# Fitting a minibinder to a helical face of phosphoribosylglycinamide formyltransferase

A protein surface that mixes oily and charged side chains poses a double problem. A binder gains by shielding the oily groups from water, but pays for any charge it buries without a partner. This site, a mostly helical face of phosphoribosylglycinamide formyltransferase from Acidobacteriota, was such a surface, and the binder was a 69-residue miniprotein. All structures and outcomes here were computed, with each predicted complex judged at its interface, and none was measured.

Target sequence, possibly a single domain of the enzyme: MPVEKTILKNLRRICLALPGATETLTWGHPTFQVAGKTFSVLEVYKGELGVCMKVEKELQDIFLEDSRFFRTPYIGKHGWVTLRVYAACLDWKEIAQLIRGSYRLVRPEKLPVPKARRIVR

Starting binder: SSEERSQERLRELKALLQTIRDPEDRREFISFIPQFAILRLLGEPEALAEIGKAAMAFAARVLERQRRQ

Predicted complex (target, then binder):
């Protein structure tokens, strides 16, 4: 199975388990939103498949010291990073935690913390 | 409070990163800090304690090696 299909299947499992999360397309890229706000995107940028996620702005530089990440174009100034997903071994527990973090940063304050459904390990 | 304790641990981890010299050790240690920060944000105290303990143990091993060199 192509790596992109496997990545998307895992992303859907993680993202759509989050309260109020929906999937759409942004310029043909699978996009996951809560209350109309994007918290993750699967995209190809300059030939690299990546998962875009928001992180705490003050920690962004630490994420970027890890070569698995690069600053997301255009919106990177708002705390966005892209994880390169064609590495040989992906840590889906880590990716799920990263996605939950992005969701938490993006979601409206009124939604409950996503503990109603455990994130798959 | 547990929030204050975890914030202090995060500051400690960020400071430890600055003392690690070997590029490979630095790359491995860097992964602990985002994980700790996210688990703190998500409010998962058992996982938070586990990752913090692992990060401190790793840093201790690295710094001991650095002292021997």
């Amino acid at each position: 199975m192509p790596v992109e299909k496997t990545i998307l299947k895992n992303l859907r499992r993680i993202c759509l388990a989050l309260p109020g999360a929906t999937e759409t397309l942004t310029w043909g890229h699978p996009t996951f939103q809560v209350a109309g706000k994007t918290f993750s995107v699967l995209e190809v940028y300059k030939g690299e498949l990546g998962v875009c996620m928001k992180v705490e702005k003050e920690l962004q530089d630490i994420f970027l010291e890890d070569s698995r990440f690069f600053r997301t174009p255009y919106i990177g100034k708002h705390g966005w990073v892209t994880l390169r997903v064609y590495a040989a071994c992906l840590d889906w527990k880590e990716i799920a935690q990263l996605i939950r973090g992005s969701y938490r940063l993006v979601r409206p304050e009124k939604l409950p913390v996503p503990k109603a459904r455990r994130i798959v390990r | 409070s547990s929030e204050e304790r975890s914030q202090e641990r995060l500051r400690e981890l960020k400071a430890l990163l600055q003392t690690i010299r070997d590029p490979e050790d630095r790359r491995e240690f860097i992964s602990f800090i985002p994980q700790f920060a996210i688990l703190r944000l998500l409010g998962e105290p058992e996982a938070l304690a586990e990752i913090g303990k692992a990060a401190m143990a790793f840093a201790a091993r690295v710094l001991e090696r650095q002292r021997r060199q």

The starting binder had no reliably predicted placement on the target. Each mutant was built from the working design, the best so far, and compared with it.

## The patch around the target's L59 and I62

The first mutant was K14→L + I30→V, and computed binding went up. The binder now had a defined position, with L14 of helix 1 against the target's L59 and I62, and V30 of helix 2 against the target's E65. Replacing a charged lysine with leucine plausibly suited this oily patch, although the edits were not tested separately. Both were carried forward.

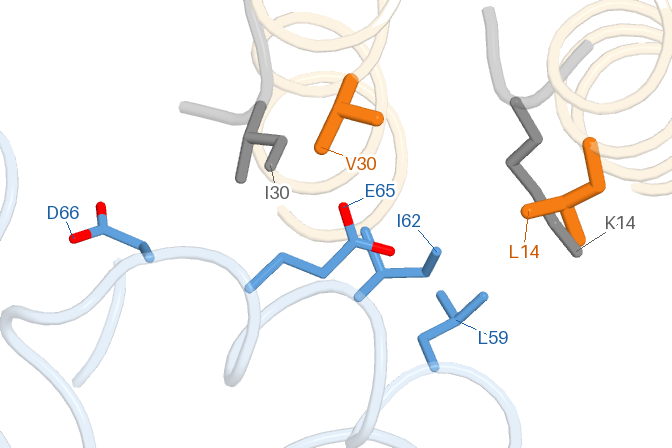
K14→L + I30→V near the target's L59, I62, E65 and D66, with old side chains gray, new ones orange and target residues blue. The close-ups each come from a single predicted structure, whose polar contacts are dashed; the text follows the consensus of the predictions, so the two can differ.

With L10→I + I33→L + I38→V + R40→I, computed binding went down sharply, and no dependable complex was predicted. Binder L10 had rested on the target's L59, I33 on its I62, and I38 on its F63, Q97 and L98. Those edits kept the oily character but changed the shape, while R40→I removed a salt bridge to the target's E56. Any of them could have contributed.

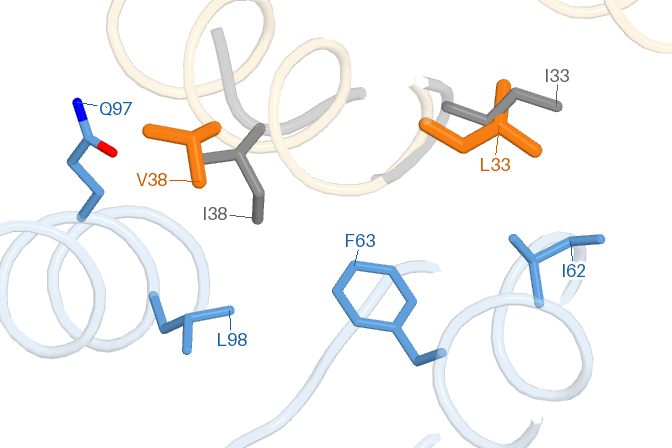
I38→V and I33→L, overlaid on the working design's pose, with the target's I62, F63, Q97 and L98.

Computed binding also went far down for R26→A + I33→M + L39→V + L42→A, which left the binder's placement uncertain. Alanine could not replace R26's salt bridge to the target's E65, nor reach as far as L42 had across the target's Q97 and R100. Methionine put a more flexible chain where I33 had met the target's I62. Binder L39 had only grazed the target's Q97.

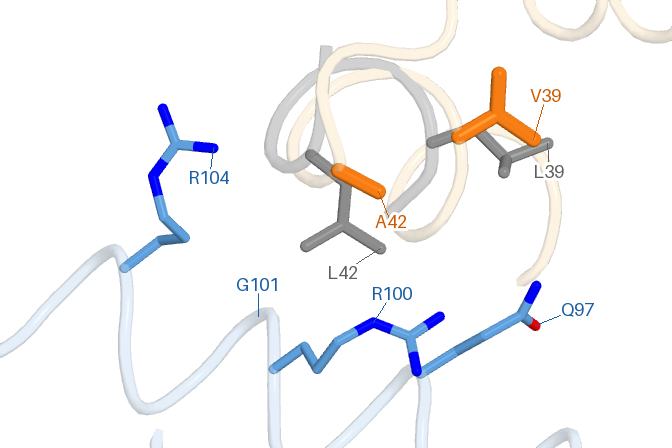
L42→A and L39→V, overlaid on the working design's pose, beside the target's Q97, R100, G101 and R104.

## The end of binder helix 2 and the target helix from E94 to L105

L10→F + V30→Y + L41→D + L42→A sent computed binding steeply down, with no settled binding mode. Binder L41 had covered the target's G101 and L105, where a charged aspartate was probably a poor substitute. The neighbouring L42 was again cut short, and aromatic rings may have crowded the places where L10 and V30 had met the target's L59 and E65.

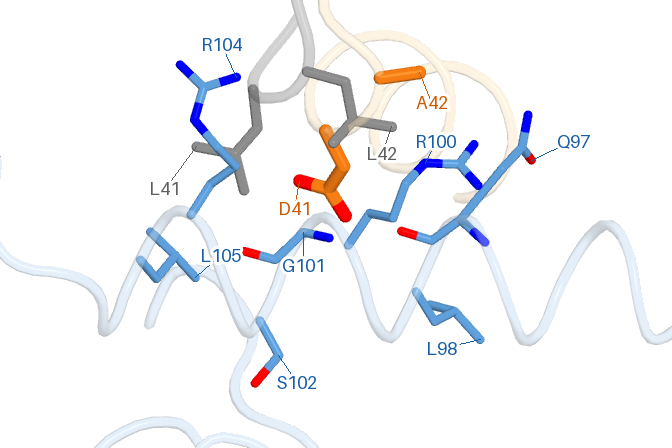
L41→D and L42→A, overlaid on the working design's pose, along the target helix bearing Q97, R100, G101, R104 and L105.

For R26→S + A37→G + L41→F + L42→R, computed binding went down a long way, and the complex could not be modelled with confidence. Serine gave up the charge that had paired with the target's E65. Glycine, replacing an alanine that only brushed the target's E56 and L59, may have loosened helix 2. Phenylalanine added bulk near the target's G101, and R42 would have brought positive charge toward the target's R100 and R104.

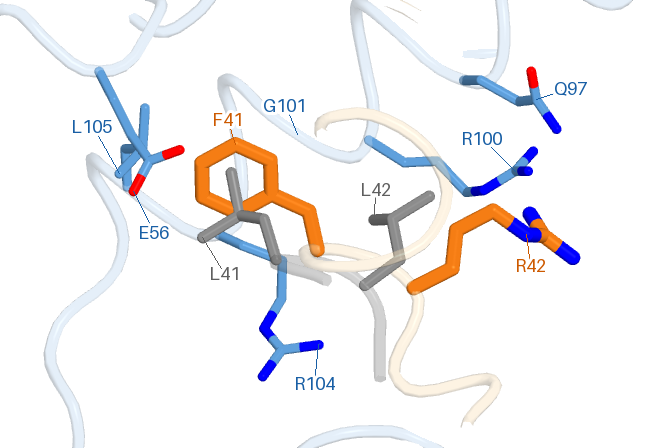
L41→F and L42→R, overlaid on the working design's pose, with the target's E56, Q97, R100, G101, R104 and L105.

The pair L42→F + E44→P took computed binding far down and left no trustworthy pose. Binder L42 had lain against the target's Q97 and R100 and made a backbone hydrogen bond to its R104, while E44, in the following loop, had only just reached R100. A rigid ring might have fitted badly, or proline might have distorted the loop.

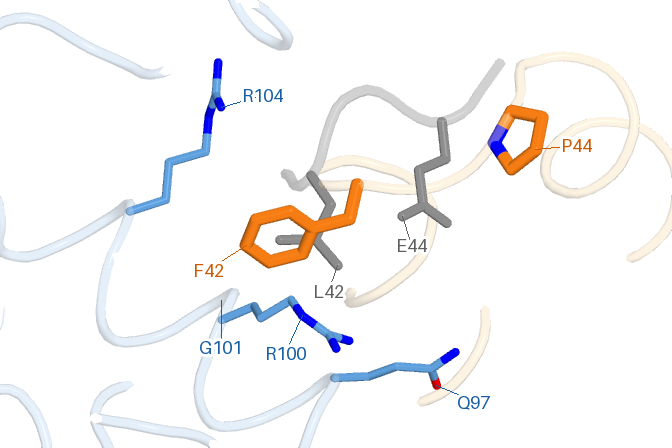
L42→F + E44→P beside the target's Q97, R100, G101 and R104.

Next came E3→R + Q35→R + I38→V + L41→V, and computed binding went up strongly. Binder Q35 had made no lasting contact, whereas R35 formed a salt bridge with the target's D91, lay along its E94 and Q97, and hydrogen-bonded to Q97. V38 kept the target's F63 and L98 but let go of Q97. V41 traded the target's G101 for E56 and R104, including a backbone hydrogen bond to the latter, and still touched L105. Position 3 stayed off the interface.

Elsewhere, binder P34 moved from the target's I62 to its F69, V30 reached its D66, and A37 met its F63, suggesting that helix 2 had reseated slightly. I38→V had also been in an earlier losing mutant, so it was at least tolerable in this company. All four edits entered the working design.

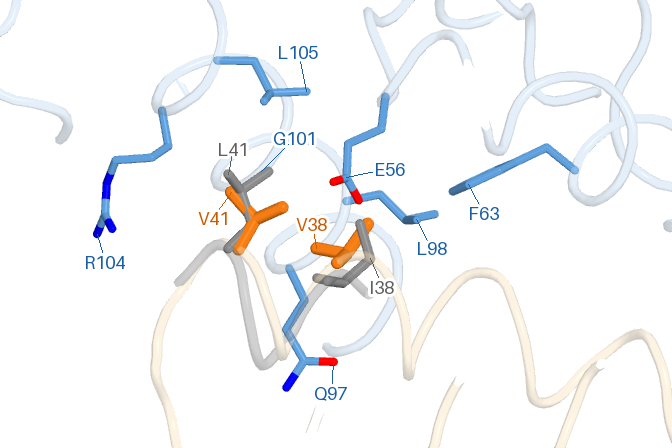
L41→V and I38→V among the target's E56, F63, Q97, L98, G101, R104 and L105.

Under R35→K + A37→S + L42→H + E44→A, computed binding went down heavily and the placement became unreliable. Lysine kept the charge of R35 but lacked its broad hydrogen-bonding head. Serine and histidine put polar groups where A37 had touched the target's F63 and L42 had spanned its Q97, R100, G101 and R104. Alanine removed the salt bridge that E44 now made with the target's R100.

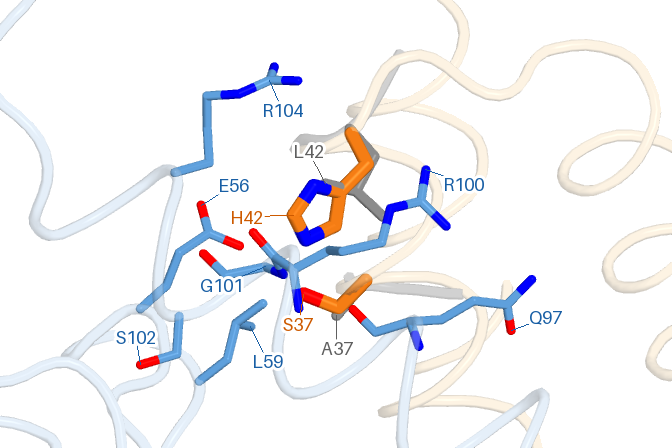
L42→H and A37→S, overlaid on the working design's pose, with the target's E56, L59, Q97, R100, G101 and R104.

The single reversion R35→Q brought computed binding far down. Glutamine held none of arginine's contacts with the target's D91, E94 and Q97. Binder P34 also lost the target's F69, and L42 stopped resting on its R104. This isolated arginine as important in that working design, probably because its reach and charge suited the acidic residues nearby.

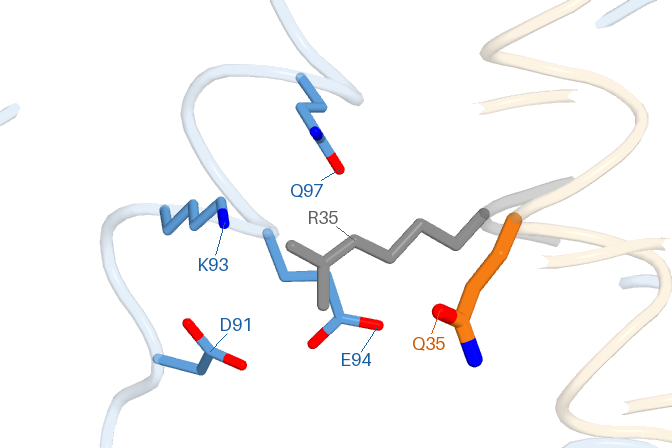
R35→Q near the target's D91, K93, E94 and Q97.

## The target's I62 to F69 stretch and the interface rim

With P34→Q alone, computed binding went up by a wide margin. Proline had leaned on the target's F63 and F69. Glutamine kept F63 and hydrogen-bonded to both the backbone of the target's I62 and its D66. An amide could satisfy polar groups that proline could not, and removing proline may also have relaxed helix 2.

Binder V41 regained the target's G101, while V30 lost D66 and R35 lost its salt bridge to D91 and its contact with E94. The gain came despite those losses, and Q34 was kept.

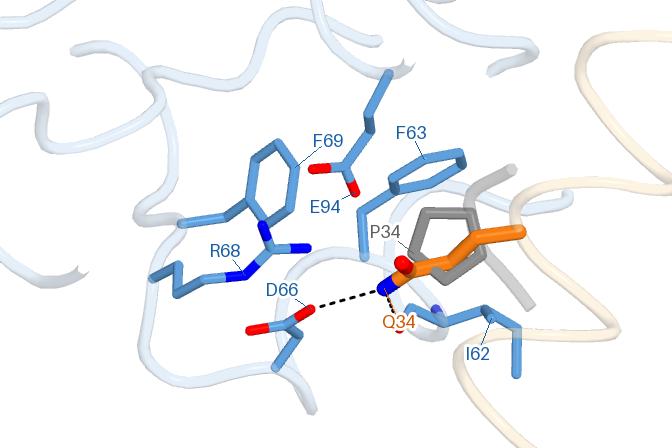
P34→Q with the target's I62, F63, D66, R68, F69 and E94.

S31→Q + G43→E drove computed binding well down, leaving no credible docked arrangement. Neither binder position had been in regular contact with the target, so lost contacts did not explain the result. One possibility was that the loop after helix 2 needed a backbone shape that glycine adopts easily.

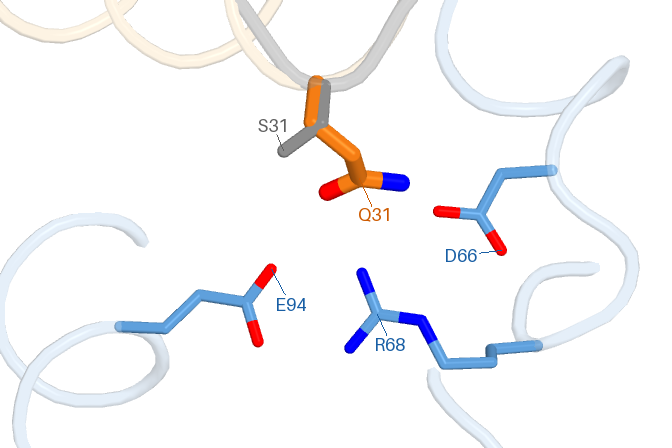
S31→Q, overlaid on the working design's pose, near the target's D66, R68 and E94.

Computed binding went down greatly with L14→S + L17→V + V41→Y + E44→D, and the binder had no assured position. Serine withdrew L14's oily cover from the target's I62, which L17 had only skimmed. Tyrosine may have been too large for V41's place among the target's E56, G101 and L105. Aspartate kept E44's charge but had less reach toward the target's R100.

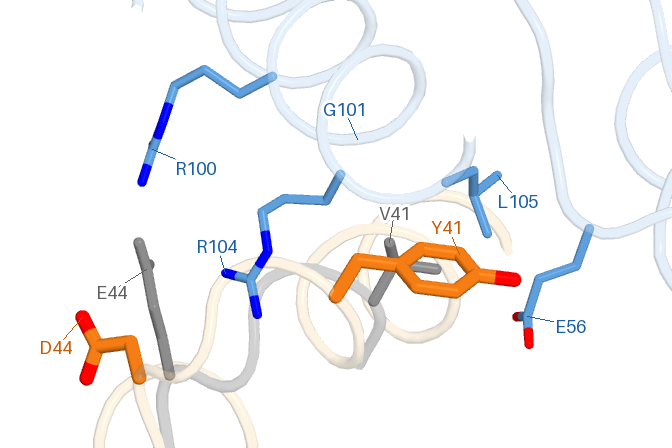
V41→Y and E44→D, overlaid on the working design's pose, with the target's E56, R100, G101, R104 and L105.

When E12→Q + T19→R + R21→T + Q34→N was tried, computed binding went down. Binder positions 12, 19 and 21 had no persistent target contact before or after. N34 touched the target's I62 and F63 but made neither of glutamine's hydrogen bonds, and V38 picked up F63. An amide one carbon shorter probably fell short of its partners, though the other edits could not be ruled out.

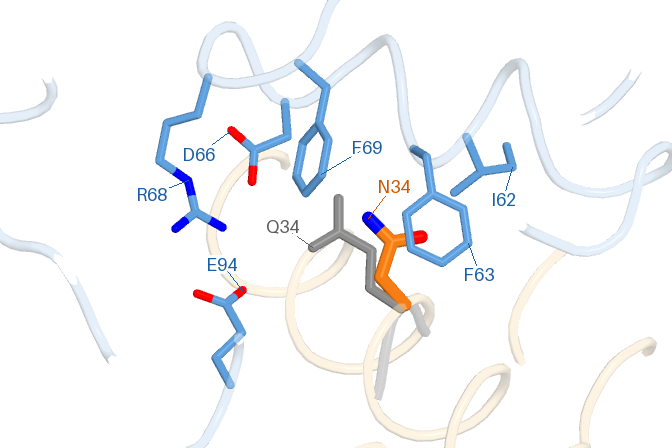
Q34→N beside the target's I62, F63, D66, R68, F69 and E94.

L10→D on its own pushed computed binding far down. Aspartate still touched the target's L59, and binder A37 now did too, but Q34 lost its hydrogen bond to the backbone of the target's I62. The likely cost was a charge pressed against an oily side chain, near the target's acidic E58: keeping a contact did not mean keeping its value.

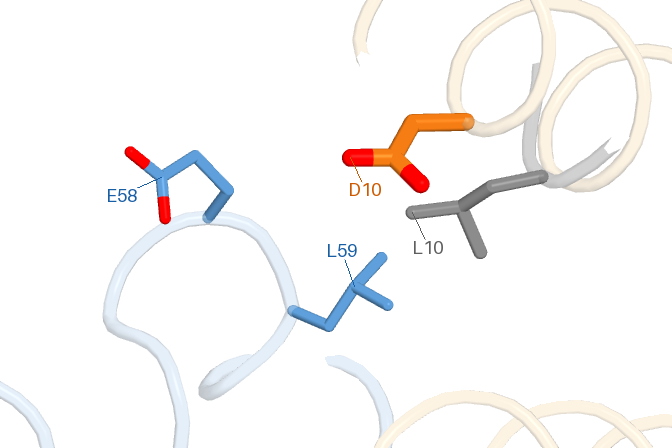
L10→D next to the target's E58 and L59.

A47→E + R68→Q left computed binding essentially unchanged. Both positions lay in binder helix 3 and had been off the interface. E47 made only glancing contact with the target's Q97, and Q68 had no stable contact. Neither edit was kept.

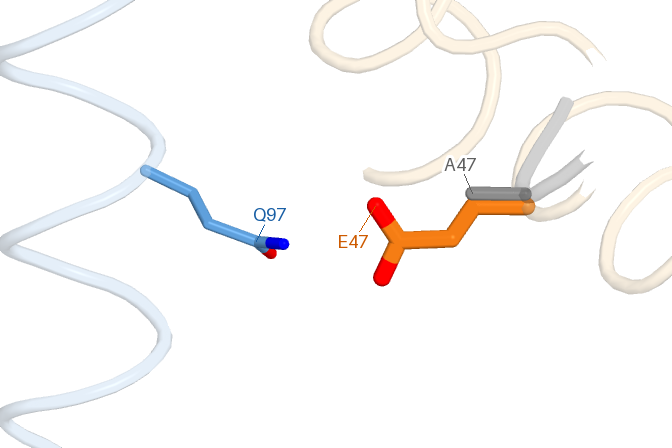
A47→E near the target's Q97.

After Q34→I + R40→S, computed binding went down markedly. I34 lay against the target's F63 and D66, but its side chain could not form hydrogen bonds. S40 lost arginine's salt bridge to the target's E56 and held no other contact. Binder V38 gained the target's F63, which evidently did not compensate. Either polar loss, or both, could have caused the drop.

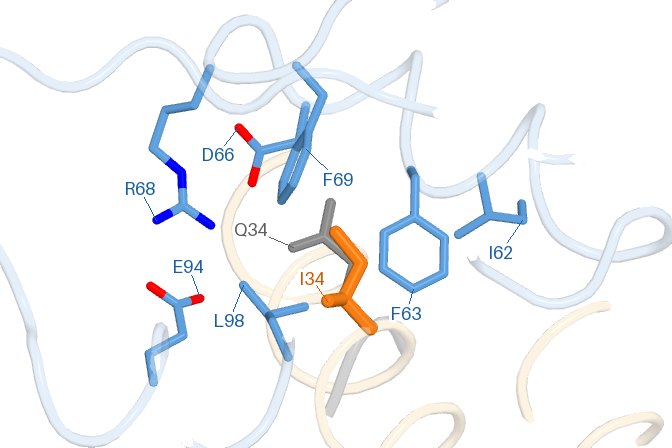
Q34→I with the target's I62, F63, D66, R68, F69, E94 and L98.

## The whole interface

The best design carried E3→R + K14→L + I30→V + P34→Q + Q35→R + I38→V + L41→V. Its computed binding was far above that of the start, and its interface was confidently predicted.

Final binder: SSRERSQERLRELLALLQTIRDPEDRREFVSFIQRFAVLRVLGEPEALAEIGKAAMAFAARVLERQRRQ

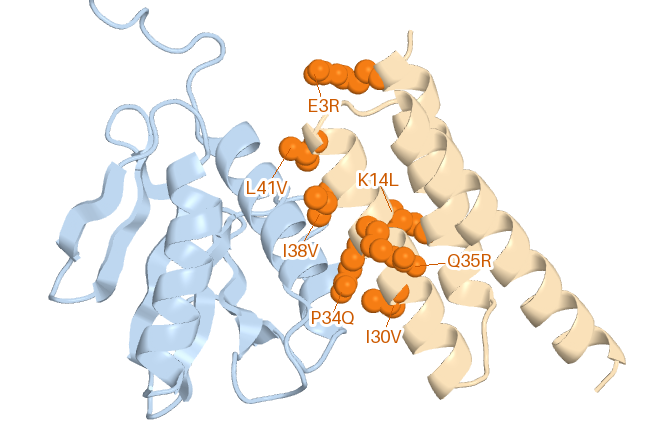
The final complex, with the target pale blue, the binder pale orange and side chains that differ from the start as orange spheres.

The predictions favored aliphatic side chains over the target's oily patches. Binder L10 covered the target's L59, while L14, V30 and I33 gathered around its I62. Farther along helix 2, V38 met the target's Q97 and L98, V41 its E56, G101 and L105, and L42 its R100, with a backbone hydrogen bond to R104.

Around these, the predictions favored long polar side chains. The clearest case was glutamine at binder position 34, hydrogen-bonded to the target's I62 backbone and D66. Binder R26, R40 and E44 formed salt bridges with the target's E65, E56 and R100, respectively. Arginine was favored over glutamine at position 35 while P34 was present, although it was not among the final design's steady contacts.

The predictions disfavored an acidic side chain at binder position 10, and proline compared with glutamine at 34. On weaker evidence, because these edits came in groups, they also disfavored shorter or nonpolar replacements for Q34, aromatic or acidic residues at 41, replacing L42, and removing or shortening the binder's salt-bridge partners.